Redesigning a minibinder against an MnmC family methyltransferase

The surface covered by the binder includes two β-strands of the target, an MnmC family methyltransferase from Campylobacterales. One lies at the N-terminus, and the other is largely hydrophobic with an aspartate near each end. The 63-residue binder sets its first strand and first helix near the former, pairs its second strand with the latter, and lays its second helix over neighbouring strands and loops.

Target sequence: MEVFIGDARAYIKNFEKNFFDIVFQDAFSSDVNKELWTKEYFEDIYKICKEDSILSSYAIATPIRLSLYEAKFYIHETKSTKRKITLATKSVKNDIGKYIDMELKKQRNQDAKALYDK

Starting binder: RIVDIGGSNKQLEELLRRVLELEQEFGGPNVLIIFPPPEDEVVDIDEVIRTMREVIRLYQEQQ

Predicted starting complex, target first:
Amino acid sequence: MEVFIGDARAYIKNFEKNFFDIVFQDAFSSDVNKELWTKEYFEDIYKICKEDSILSSYAIATPIRLSLYEAKFYIHETKSTKRKITLATKSVKNDIGKYIDMELKKQRNQDAKALYDK
Amino acid sequence: RIVDIGGSNKQLEELLRRVLELEQEFGGPNVLIIFPPPEDEVVDIDEVIRTMREVIRLYQEQQ
Repeated sequence: MEVFIGDARAYIKNFEKNFFDIVFQDAFSSDVNKELWTKEYFEDIYKICKEDSILSSYAIATPIRLSLYEAKFYIHETKSTKRKITLATKSVKNDIGKYIDMELKKQRNQDAKALYDK
Repeated sequence: RIVDIGGSNKQLEELLRRVLELEQEFGGPNVLIIFPPPEDEVVDIDEVIRTMREVIRLYQEQQ
């Protein structure tokens, strides 16, 4: 386990592809640290995750789930934790939680948008 | 692996201690942790650790 204090976006670029088994993405809210919740950030996270990895986040807001989805993660919601959280994976994993159809969510909420670096 | 984005506080120090203990129990997976909460936010550390244990368990069941 490594501990880093500083800019996580720069730090994660130091890892080789397919390195992490589990990511806990529990940074400050997107209102405080938007740059850690954008599509472009999650694309970099995606690259360093193994194919069977699980990303976990307390964040359940639609814009954040859209950022993960646009970075190619499949979005799930836990069933087995006291508080529902987001689980994101590189393939659909019906055993870890309820799969969320993000295309349907976009159709039902056309004003919702992912977060972007710009 | 634990990243402090918003600076140090006493809750972060306790969380780091608890996470290091958790790592000693499991020891296998490569884990990235991007945390902390805001300094003025109260965090239920026991619940955070309980959730991490559950996610680790879910991962191990997929192996």

All structures here are predictions, and each effect on binding is computed from them, not measured. Every variant is made from, and compared with, the best design so far, called the parent. Target residues are labelled as such, and all others belong to the binder.

1. The swaps E47L and Y59S are predicted to be harmful. In the second helix, Y59 hydrogen bonds to target D21 and rests against target I22, D52 and I54, whereas the small serine reaches only target I22. L47 meets target T81 in place of target K82. Losing the ring is a plausible cause, although the swaps are not tested separately.

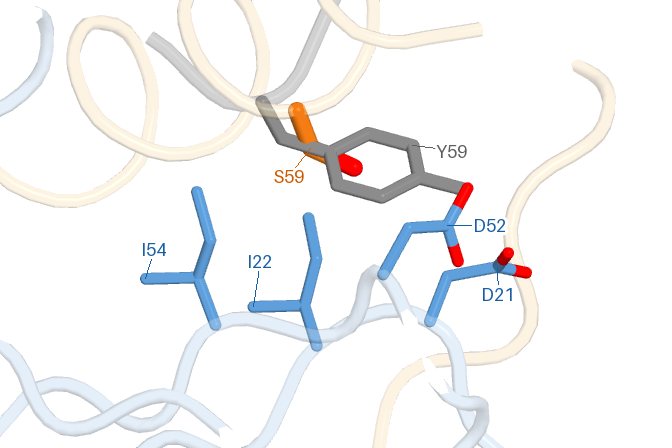
Y59S beside target D21, I22, D52 and I54, with the old side chain gray, the new one orange and target residues blue. Only one of the repeated predictions is pictured each time, with dashes for its possible hydrogen bonds; the text goes by what most predictions agree on, which may be fewer bonds.

2. With E23R and L58I, predicted affinity is essentially unchanged. Position 23, in the first helix, touches target M1 with either charge. Isoleucine, an isomer of leucine, preserves the hydrophobic contact between position 58 and target I96.

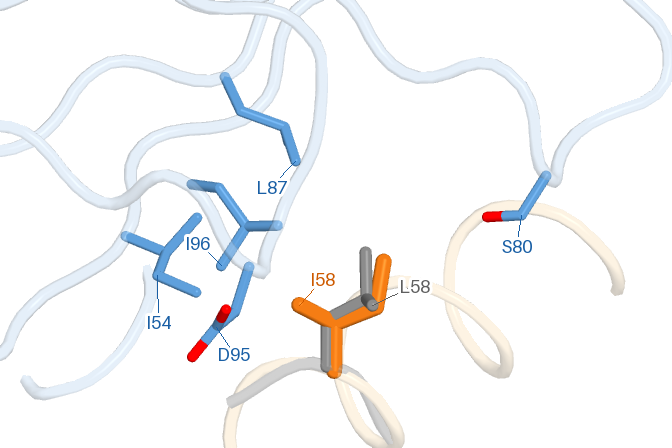
L58I with target I54, S80, L87, D95 and I96.

3. The variant carrying I34R and E54R is expected to be a weaker binder. On the second strand, R34 keeps the backbone bonds to target F24 and D26, loses that to target A27, and touches target Q25 and L36. R54 hydrogen bonds to target T78 instead of target S80. Either new charge may be unwelcome, one near hydrophobic residues and the other near a lysine-rich stretch of the target.

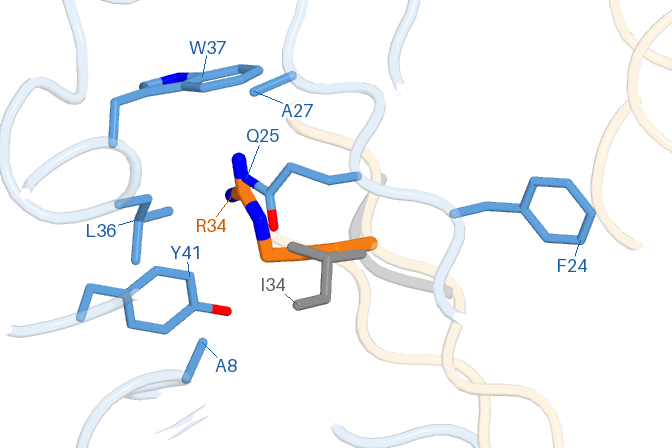
I34R among target A8, F24, Q25, A27 and L36.

4. Together, I2Y and P29H are predicted to be harmless. Tyrosine gives up the contacts of I2 with target M1 and V3, while histidine meets target D21 as the loop proline did. The side chain at position 2 seems to contribute little in this parent.

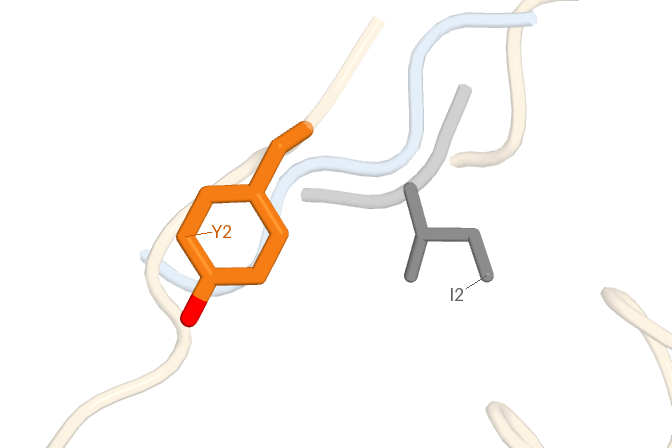
I2Y, with the old binder laid onto the new pose and no target residue near enough to draw.

5. Predicted affinity decreases with N30P and L32E. Both positions stay paired with the target strand, but proline loses the hydrogen bond from N30 to the backbone of target F19. Glutamate puts a charge where leucine lay against target F20 and V23, and shedding its water in such nonpolar surroundings is probably costly.

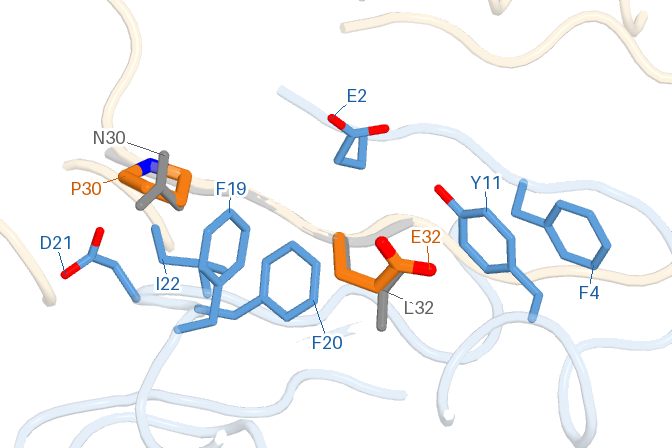
L32E and N30P near target F4, Y11, F19, F20, D21 and I22.

6. The combination of I5Y and I34Y is expected to bind about as well as the parent. Y5 extends along target F4, I5 and G6. Y34 hydrogen bonds to the backbone of target G6 and reaches target A8 and L36, while losing the backbone bond to target A27. There is room for rings here, but the added contacts bring no net gain.

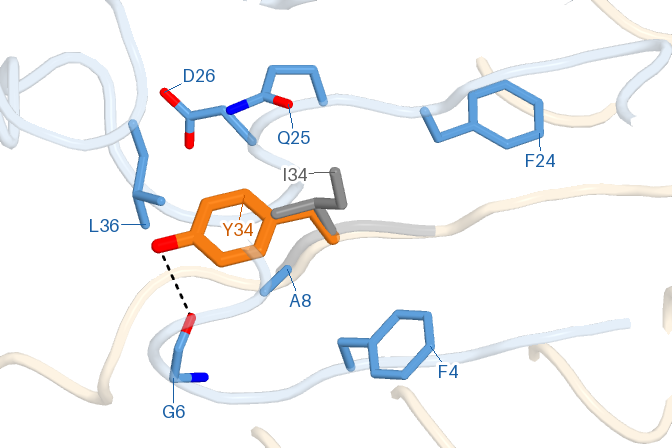
I34Y with target G6, A8, F24, Q25, D26 and L36.

7. I2R and L32F leave predicted affinity where it was. Like tyrosine, arginine at position 2 finds no lasting contact. F32 only grazes target F20, I22 and F24, yet is tolerated, which suggests that nonpolar character matters more here than an exact fit.

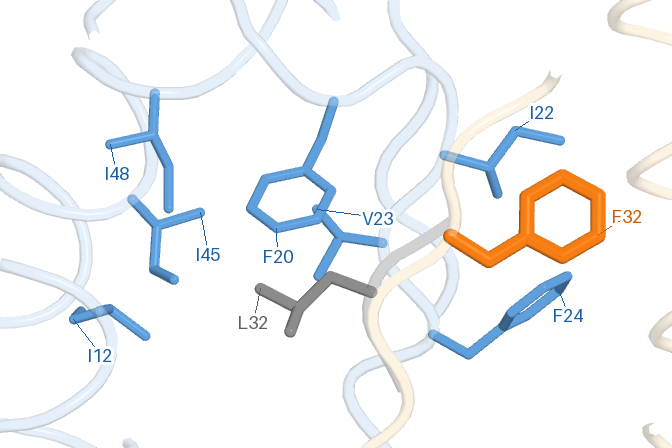
L32F near target F20, I22, V23 and F24.

8. The pair R1E and F35R is predicted to be harmless. E1 replaces a salt bridge to target E2 with a like-charge approach, but makes backbone bonds to target M1 and V3. R35 turns the phenylalanine's contact with target D26 into a salt bridge. These losses and gains may cancel.

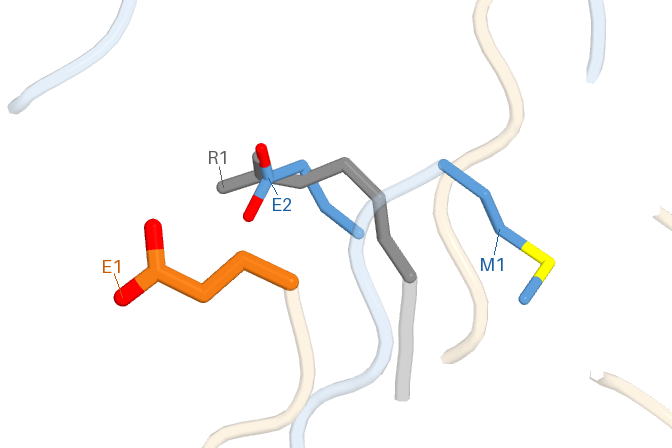
R1E beside target M1 and E2, with the old binder laid onto the new pose.

9. No clear change in predicted affinity follows V3E and Y59F. E3 makes a backbone bond to target V3 and touches target Y11, where valine only skimmed target F4. F59 loses the hydrogen bond to target D21 but still covers target D21, I22, D52 and I54. Set beside Y59S, this suggests that the ring matters more than its hydroxyl.

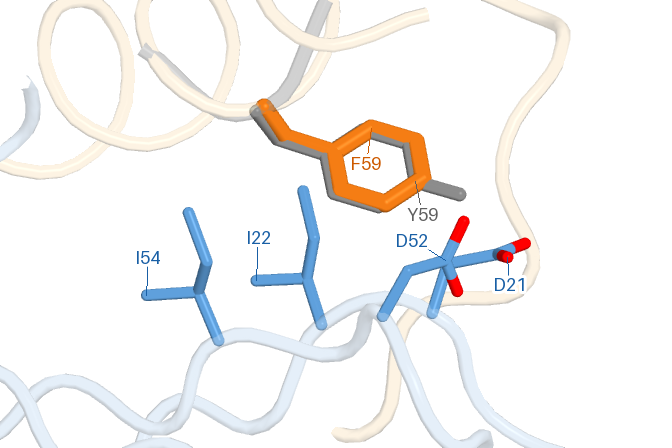
Y59F against target D21, I22, D52 and I54.

10. N30H with E47Q is predicted to be harmless. Histidine reproduces the asparagine's contacts, including the hydrogen bond to the backbone of target F19 that proline could not make. Q47 loosens the contact with target K82 at no apparent cost.

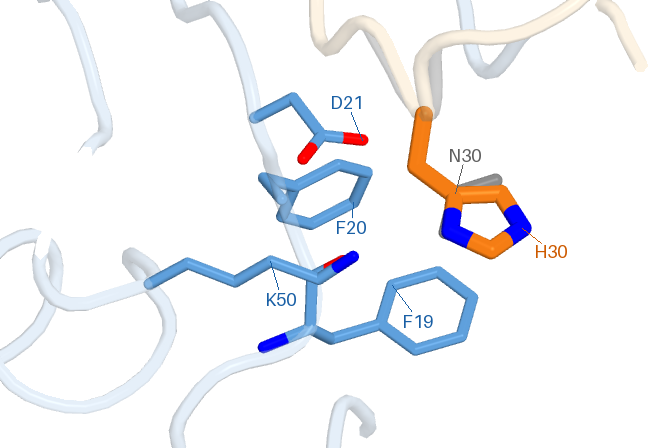
N30H with target F19, F20, D21 and K50.

11. The variant with D4F and E54L is expected to be neither a stronger nor a weaker binder. The pose shifts, and position 4, formerly at the fringe of the target's N-terminal strand, now meets target F24 and D26. L54 stays against target S80 but cannot hydrogen bond to it. The rearrangement makes either swap hard to judge.

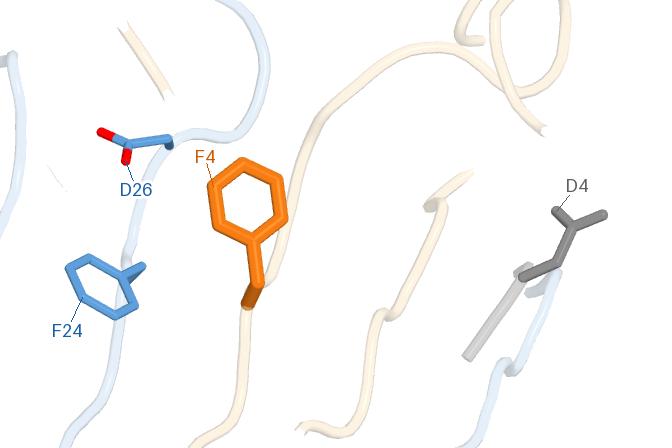
D4F near target F24 and D26, with the old binder laid onto the new pose.

12. Combining D4F with G7P is predicted to be helpful, and this variant becomes the parent. F4 now pairs through its backbone with target E2 and F4 and lies against target V3, while the binder's V3 gains target F15 and F20. P7 only brushes target I5. Phenylalanine favors strands more than aspartate does, and proline stiffens a loop, so together they may settle the first strand against the target's edge.

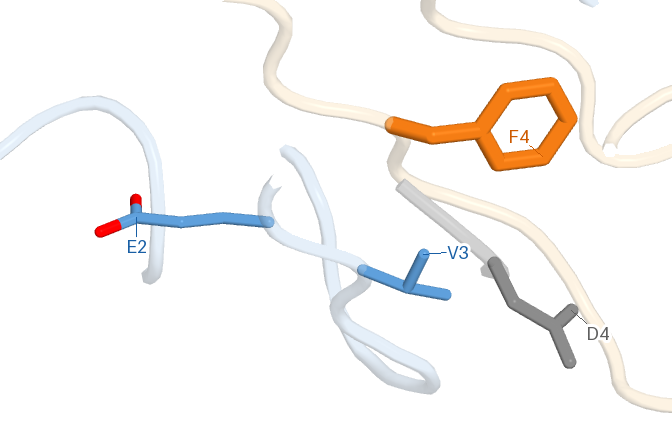
D4F beside target E2 and V3, with the old binder laid onto the new pose.

13. Predicted affinity increases with L12M and E54L, and both are carried forward. Position 12 has no lasting target contact before or after, and L54 trades the hydrogen bond to target S80 for a light touch on target T78, K79 and S80. T51 takes up a bond to that serine, and L20 gains target M1. The swapped residues' own contacts do not explain the improvement.

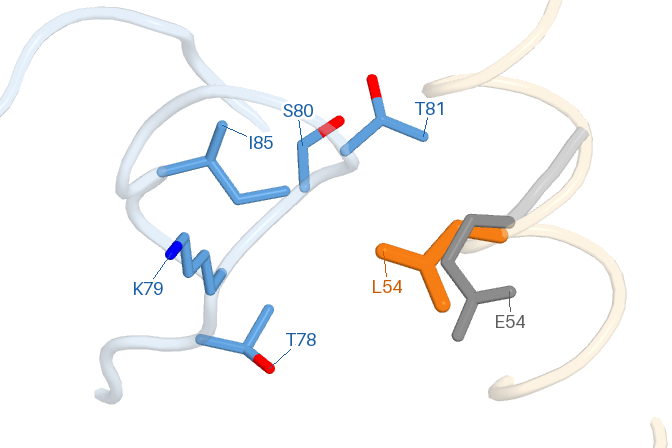
E54L near target T78, K79, S80, T81 and I85.

14. F4M and Q63H are predicted to be harmless, so the parent stays. Methionine keeps the backbone pairing with target E2 and F4, though not the contact with target V3. At the C-terminus, histidine preserves the glutamine's hydrogen bond to target D52. An aromatic ring thus appears dispensable at position 4.

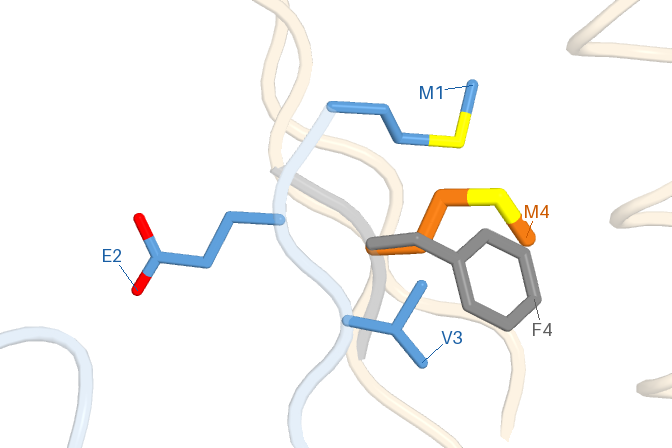
F4M with target M1, E2 and V3.

15. The double lysine variant, F4K and Q63K, is expected to be a weaker binder. K4 retains both the strand pairing and the contact with target V3, whereas K63 no longer bonds to target D52. Q62 also leaves target I96 for hydrogen bonds to target D52 and K93. The contacts point to the C-terminus, although a charge at position 4 could contribute.

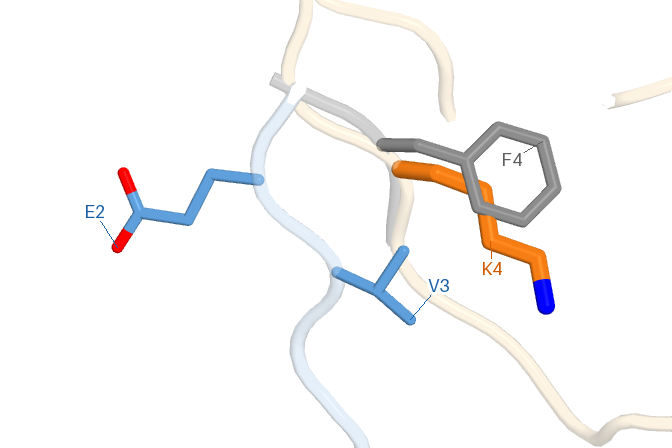
F4K beside target E2 and V3.

16. F4D with P36K is predicted to be harmful. Restoring aspartate removes the backbone pairing of position 4 with target E2 and F4. In the loop after the second strand, K36 adds a backbone bond to target D26, a hydrogen bond to target N33 and contact with target G6, where proline touched only target A27. The disrupted first strand probably outweighs these additions.

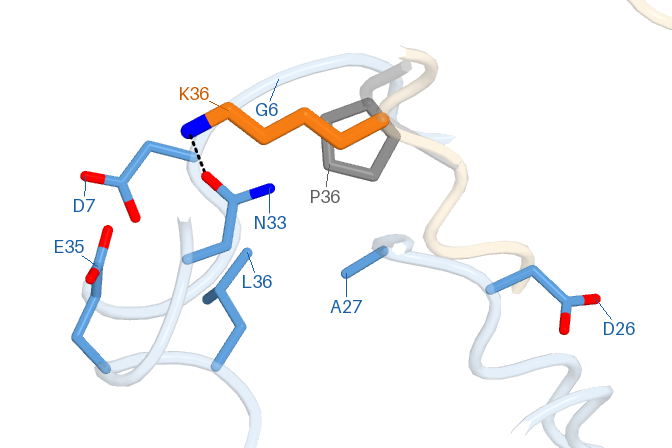
P36K among target G6, D26, A27, N33 and L36.

17. With P36F and Q60R, predicted affinity increases, giving a new parent. Unlike proline, F36 has a backbone NH to donate, and it pairs with target D26 while its ring lies against target A8, A27 and L36. Nearby, V43 gains target F28. Position 60 has no lasting target contact in either form, so F36 is the likelier contributor, though it is not tested alone.

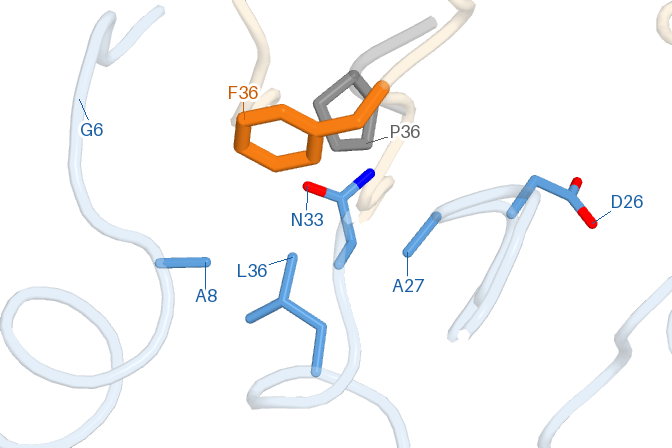
P36F with target G6, A8, D26, A27, N33 and L36.

18. The swaps V3I and L20A are predicted to be harmless and are not kept. Isoleucine meets target E2, F15 and F20 just as valine does. The short A20 nearly loses target M1, but E23 gains contact with that residue and may compensate.

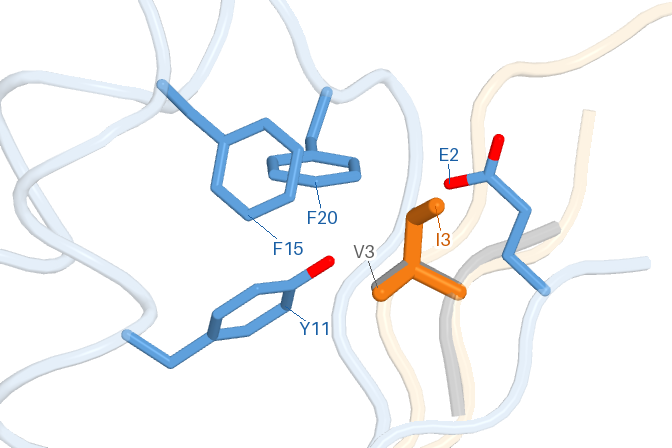
V3I near target E2, Y11, F15 and F20.

19. Predicted affinity decreases with F36I and V43A. I36 bonds to the backbone of target D26 and F28 and still touches target A27, but no longer reaches target A8 or L36. A43 loses target F28. Both swaps shrink hydrophobic side chains, and the lost coverage probably explains the decline.

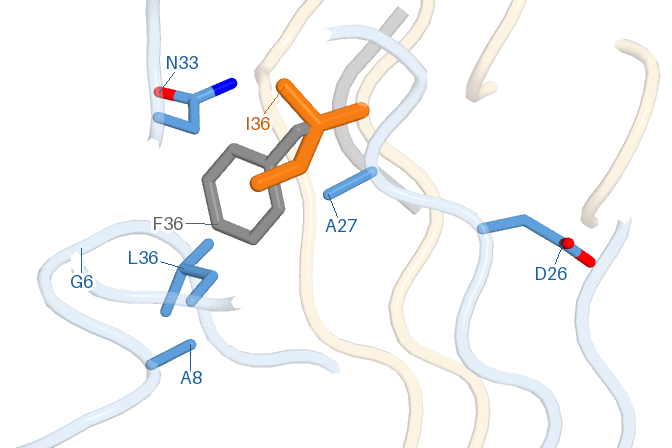
F36I with target G6, A8, D26, A27, N33 and L36.

The best design is variant 17, which carries D4F, G7P, L12M, P36F, E54L and Q60R. It is expected to be a far stronger binder than the starting design, and its interface is modelled with confidence.

Final binder: RIVFIGPSNKQMEELLRRVLELEQEFGGPNVLIIFFPPEDEVVDIDEVIRTMRLVIRLYREQQ

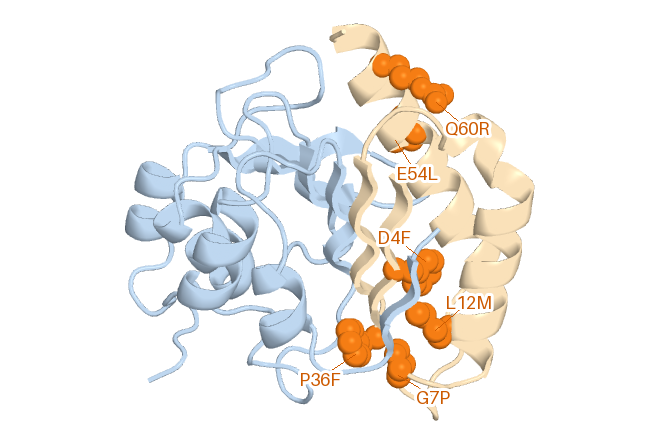
The final complex, with the target pale blue, the binder pale orange and side chains that differ from the start as orange spheres.

The predictions favor a binder that pairs with both target strands. Along target E2 to F4, they favor phenylalanine or methionine at position 4, in designs that also carry P7, and valine or isoleucine at position 3 against target F15 and F20. Along target D21 to D26, positions 30, 32 and 34 carry the backbone pairing, with a hydrogen bond donor at 30 and uncharged, largely hydrophobic side chains at 32 and 34. Beyond them, an aromatic residue at 36 covers target A8, A27 and L36, and V43 meets target F28. The second helix is best served by a ring at 59 over target I22 and I54, and by glutamine or histidine at 63 for target D52.

On the evidence of paired swaps, the predictions disfavor aspartate at 4, proline at 30, glutamate at 32, arginine at 34 or 54, lysine at 4 or 63, and smaller side chains at 36, 43 or 59.